# Reading a minibinder interface, substitution by substitution

The starting design is a helical minibinder of 81 residues, modelled against a DUF1311 domain-containing protein from Comamonadaceae. All structures and outcomes here come from computational prediction, not from measurement.

Target sequence: MNLQKFALFAWAAALGFPSLAQPACDARADAEVDAVTREFAARSPGKGTGPAQQVWAKELHEALQAVAQRHEACRKANTPAPTAAQTQRRDGCLDANRRQFDAMDKRYQGRTLSFQEQTQWRTEQQKLLDERNACTQQK

Starting binder: MEELFKELGIEDDLLKAILNYMYEKAKEKGLEKTFKEALKEAKKSPKNDAALLLALYQEISSEPGSEESKFVIKGYEKLFR

The binder sits mainly on its helices 2 and 5. On helix 2, L14, A17 and I18 gather around target W56, while Y21 lies along target A57, K58 and H61. On helix 5, F71 covers target A29, V33, V67, A68 and H71, and K78 forms salt bridges with target D30 and D34.

Each step modifies the current lead, the best design so far, and is compared with it.

## Step 1: L14M + F71I

What is the predicted binding outcome of L14M + F71I?

Result: A large improvement, and both substitutions enter the current lead. Binder L14 touches target W56, whereas the longer, flexible methionine also reaches A41 and P45. Binder I71 keeps target V67 and A68 but gives up the ring's other contacts. The pose shifts, bringing binder A17 against target P45 and letting binder E68 hydrogen-bond to target Q65. The binder may settle better with longer reach on helix 2 and less bulk on helix 5, but neither change is tested alone.

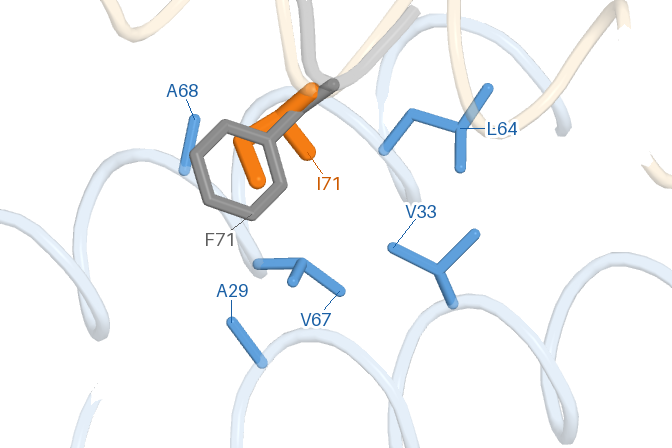
F71I near target V33, V67 and A68, with the old binder laid onto the new pose, the old side chain gray, the new one orange and target residues blue. Only one of the repeated predictions is pictured each time, with dashes for its possible hydrogen bonds; the text follows the consensus of the predictions, so the two can differ.

## Step 2: M14V + A17L

Should M14V + A17L be avoided?

Result: Yes, predicted binding drops sharply, and the current lead stays. Binder M14 and A17 both rest against target P45 and W56. The variant cannot be placed reliably, so its contacts are unknown. Valine may be too short to replace methionine, and leucine too large for alanine's space.

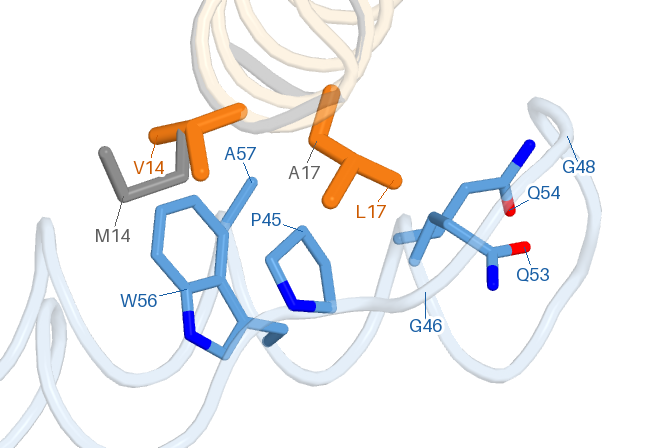
M14V + A17L near target P45, Q53 and W56, with the variant laid onto the earlier design's pose.

## Step 3: F5V + A17V + I71V

If we make F5V + A17V + I71V, do we lose predicted affinity?

Result: Yes, a great deal, so none is kept. On helix 1, binder V5 loses the phenylalanine's contact with target T49. Binder V17 leaves target P45 and W56 for T49, Q53, Q54 and A57, and binder I18 loses target L60. Binder V71 still meets target V67 and A68. Crowding at position 17 is a plausible cause, though the other changes may contribute.

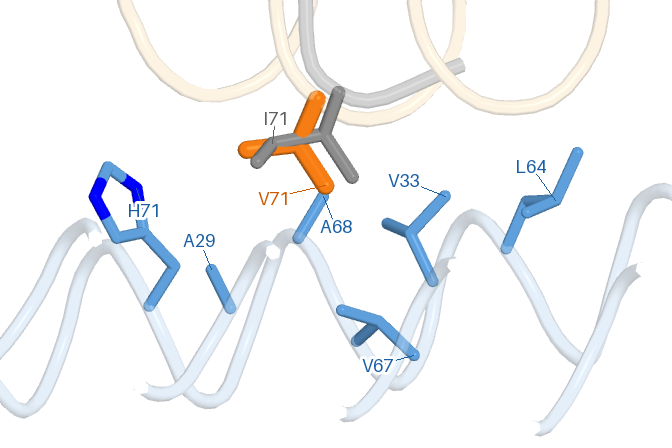
I71V beside target V67, A68 and H71.

## Step 4: K16I + Y76F + R81Q

True or false: with K16I + Y76F + R81Q, the binder is predicted to bind less well than the current lead.

Result: False; it is predicted to bind better, and all three join the current lead. On helix 5, Y76F removes the hydroxyl that hydrogen-bonds to target H61, while the ring keeps target L64 and adds L60. Binder Y21 and Y57 now hydrogen-bond to that histidine instead. Binder position 16 only grazes the target before and after, and position 81 makes no lasting contact. The rearranged bonding may help, but the credit cannot be divided.

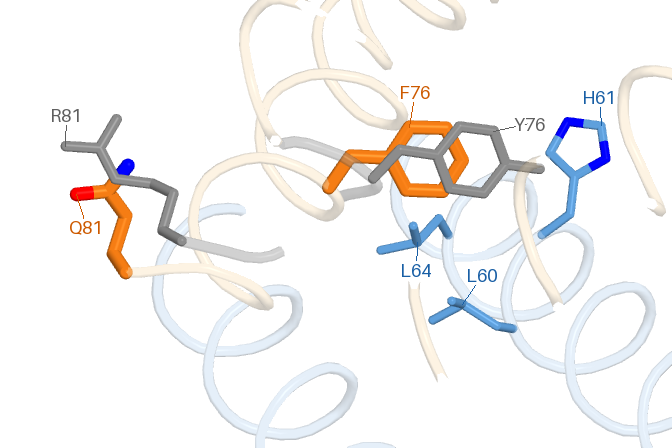
Y76F + R81Q, shown with target L60, H61 and L64.

## Step 5: G75F + F76T

Would the G75F + F76T variant be expected to bind more weakly than the current lead, or more strongly?

Result: Much more weakly, and it is set aside. Binder G75 only skims target V33, T37 and L64, whereas F75 presses against all three and L60. Binder T76 loses the ring's contacts with target L60 and L64. The pose shifts, separating binder M14 and A17 from target P45, and binder I18 from target W56. The new ring may act as a wedge, and the old one may be missed.

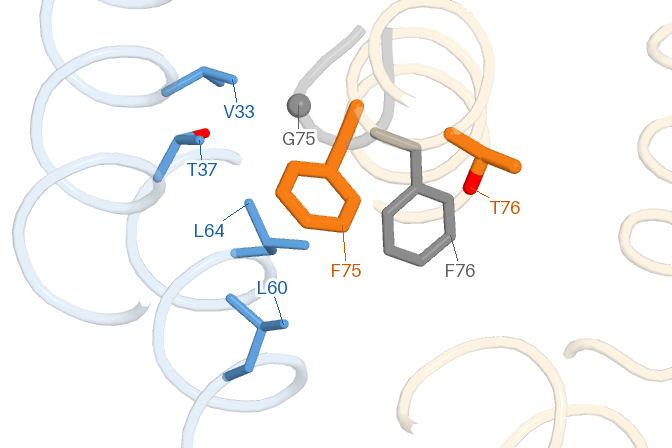
G75F + F76T near target V33, T37, L60 and L64, with the old binder laid onto the new pose.

## Step 6: E37K + A38G

What does E37K + A38G do to predicted binding?

Result: It brings no meaningful shift, and the current lead stays. Both binder positions lie on helix 3 and start without stable target contacts. The lysine just brushes target R111 and T112, and the glycine adds no contact, which probably explains why even a charge reversal matters little.

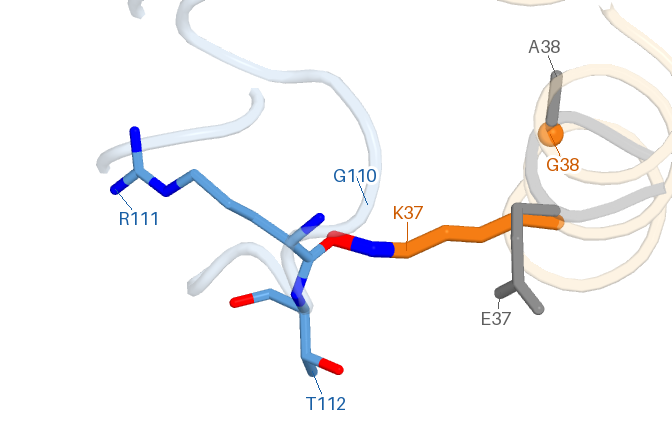
E37K + A38G near target G110, R111 and T112, with the old binder laid onto the new pose.

## Step 7: A17L + Y21R

Should we steer clear of A17L + Y21R?

Result: Yes, modelled binding falls steeply, and the pair is dropped. The binder adopts a different pose, with L17 against target T49, Q53 and Q54 instead of P45 and W56. Binder R21 keeps only target K58, a like-charged neighbour, losing A57 and the hydrogen bond to H61. Larger residues at position 17 repeatedly accompany big losses, suggesting a tight space, though always alongside other substitutions.

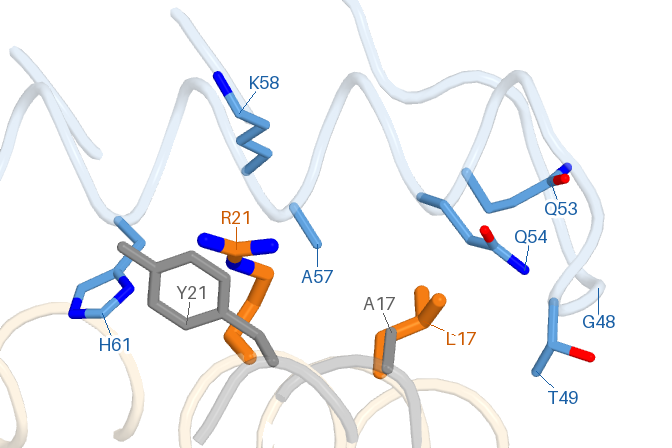
A17L + Y21R near target T49, Q53, Q54, K58 and H61, with the old binder laid onto the new pose.

## Step 8: T34E + E67R

If we make T34E + E67R, is affinity expected to fall?

Result: No, predicted affinity holds about level, and the current lead is unchanged. Binder position 34 stays clear of the target. On helix 5, binder E67 grazes target R75, while R67 lies against it, bringing two positive charges together. The pose shifts somewhat. Added contact may offset repulsion, or this edge may simply matter little.

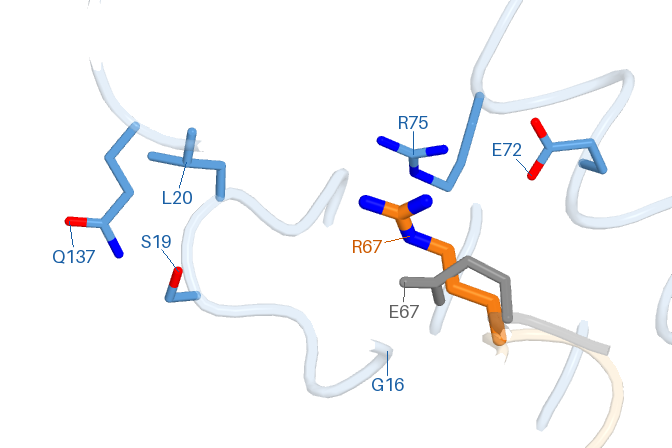
E67R near target E72, R75 and Q137.

## Step 9: Y21S + I73F

True or false: Y21S + I73F leaves the modelled binder with a weaker hold on the target.

Result: True, it is predicted to bind less well, and neither is kept. Binder S21 hardly reaches target A57 and K58 and loses H61 altogether. The pose shifts, taking binder M14 and A17 off target P45. Binder position 73 has no stable contact in either form, so losing the tyrosine's broad ring is the likelier cause.

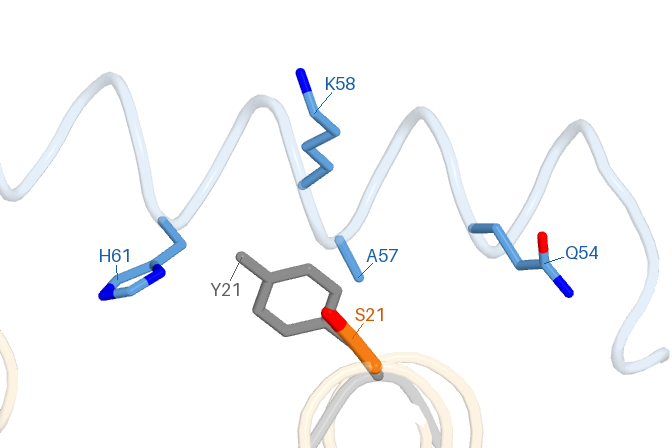
Y21S beside target A57, K58 and H61.

## Step 10: E37D + F76Y

Would E37D + F76Y give weaker or stronger predicted binding?

Result: Probably neither; the two are roughly equal, and the current lead stays. Binder position 37 remains off the interface. Binder Y76 keeps target L60 and L64 and regains its hydrogen bond to H61, while binder Y21 and Y57 lose theirs as the pose shifts. Either ring seems acceptable, which cautions against crediting the gain in step 4 to Y76F alone.

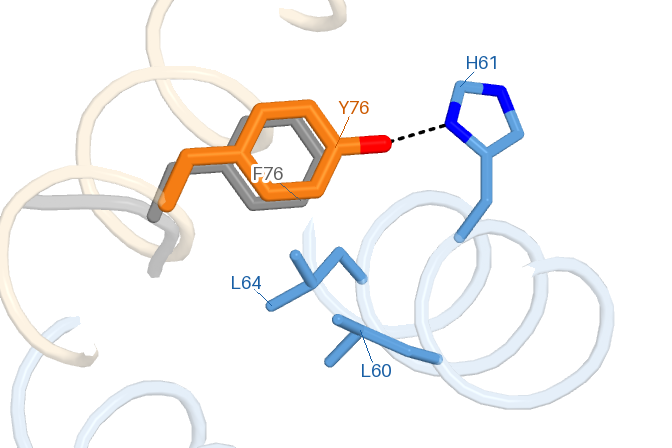
F76Y beside target L60, H61 and L64.

## Step 11: Y21H + K44Q + E59V

What is the computed binding outcome of Y21H + K44Q + E59V?

Result: A reduction, so none is carried forward. Binder H21 preserves the tyrosine's contacts with target A57, K58 and H61, including the hydrogen bond. Binder positions 44 and 59 stay off the interface. Yet the pose shifts, and binder M14 and A17 lose target P45, as in step 9. Tyrosine's larger ring may seat helix 2 better, although the distant substitutions could also be responsible.

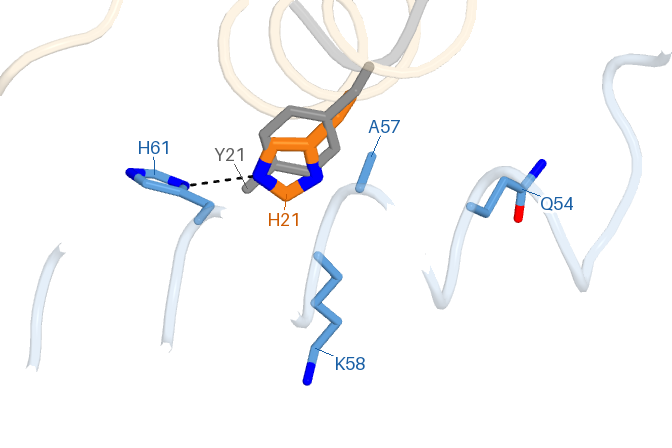
Y21H beside target A57, K58 and H61.

## Step 12: K33L + A50L

Is K33L + A50L a pair to avoid?

Result: Not necessarily; it is predicted to be neutral, and the current lead stands. These binder positions, on helices 3 and 4, make no lasting target contact before or after. Binder K78 picks up target V33, without evident benefit.

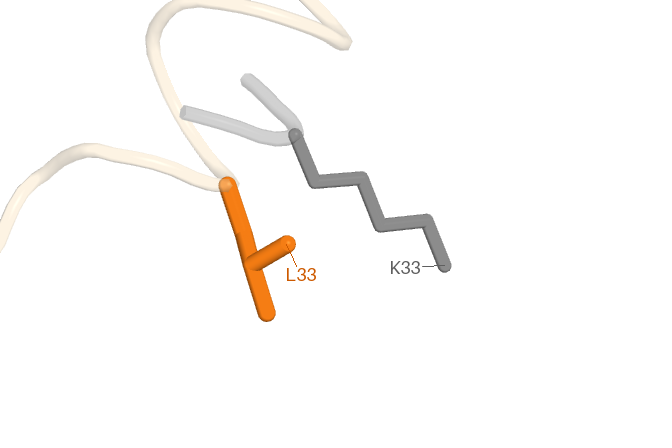
K33L, with no target residue close enough to be drawn.

## Step 13: L31K + L54K

If we make L31K + L54K, do we give up predicted affinity?

Result: No, we gain it, and both enter the current lead. Two hydrophobic side chains on binder helices 3 and 4 become charged, yet neither position has a stable target contact in either form. Elsewhere, binder F76 loosens from target L64. The contacts do not explain the gain.

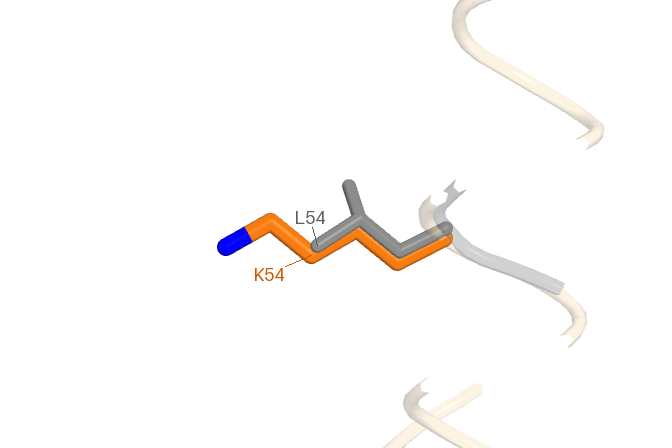
L54K, with the old binder laid onto the new pose and no target residue close enough to be drawn.

## Step 14: M22L + E41K

True or false: with M22L + E41K, predicted binding falls below that of the current lead.

Result: False; it is about equal, and the current lead remains. Binder position 22, on helix 2, does not engage the target with either residue. On helix 3, E41K removes a faint touch on target Q118 and R122, which apparently contributes little.

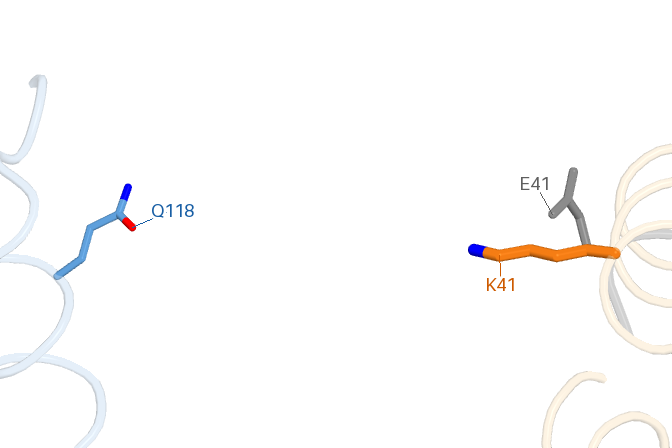
E41K near target Q118.

## Step 15: E2D + F76N

Would the E2D + F76N variant be modelled as a weaker binder, or a stronger one?

Result: Much weaker, and it is not kept. Binder E2 hydrogen-bonds to target T49, but the shorter aspartate only grazes it, and binder N20 loses that threonine too. Binder N76 gives up the ring's light contact with target L60 and L64. As in step 5, a small polar residue may suit these leucines poorly, but the lost hydrogen bond could matter as much.

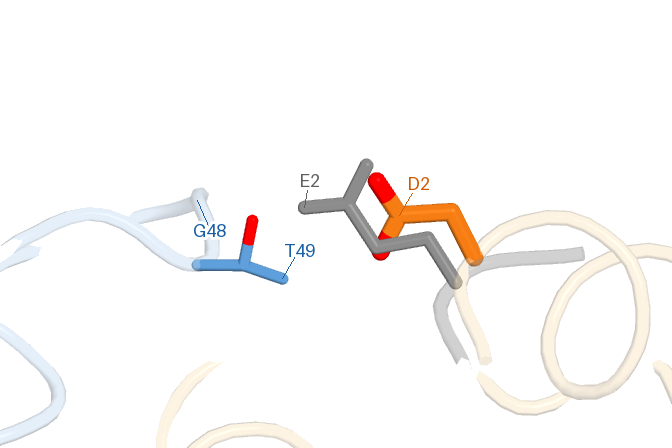
E2D beside target G48 and T49.

## Step 16: S62E + E67R

What is the expected effect of S62E + E67R on binding?

Result: No meaningful shift, so the current lead stays. Binder position 62, in a loop, makes no stable target contact either way. Binder E67 skims target H71, while R67 again settles against the like-charged target R75. As in step 8, this position appears tolerant.

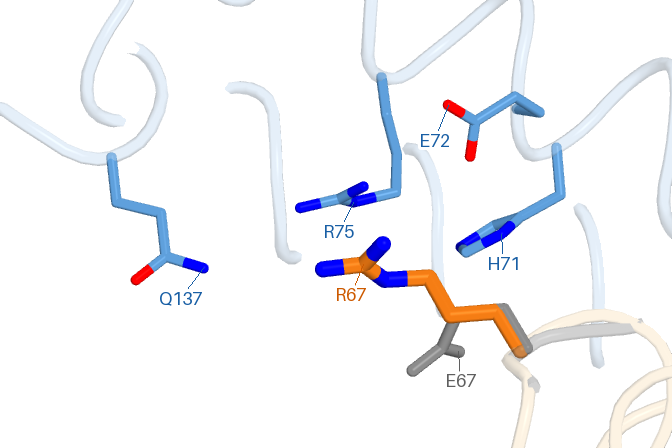
E67R near target H71, E72 and R75.

## The final design

The best design comes from step 13 and carries L14M, K16I, L31K, L54K, F71I, Y76F and R81Q. It is predicted to bind far better than the start, with a confidently modelled interface.

Final binder: MEELFKELGIEDDMLIAILNYMYEKAKEKGKEKTFKEALKEAKKSPKNDAALLKALYQEISSEPGSEESKIVIKGFEKLFQ

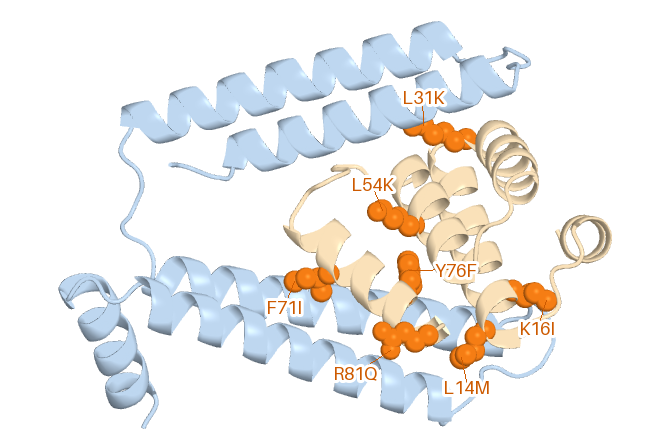
The whole final complex, with the target pale blue, the binder pale orange and side chains that differ from the start as orange spheres.

## What this target wants

Since the substitutions come in groups, these preferences are inferences. On binder helix 2, the predictions favor a long, flexible hydrophobic residue at 14 and a small alanine at 17, both against target P45 and W56. Hydrophobic I18 covers target W56 and L60, and Y21 spans target A57, K58 and H61. Nearby, binder Y57 also hydrogen-bonds to target H61, and binder E2 to target T49.

On binder helix 5, they favor isoleucine at 71 against target V67 and A68, glycine at 75, and an aromatic ring at 76 near target L60 and L64. Binder K74 and K78 supply positive charges for target D30 and D34, and binder E68 hydrogen-bonds to target Q65, though these three are never varied. Lysines at binder 31 and 54 are favored together, for reasons the contacts leave open.

The predictions argue against enlarging binder positions 17 or 75, shortening 2 or 14, replacing Y21, or putting a small polar residue at 76. Above all, they favor keeping helix 2 seated against target P45 and W56.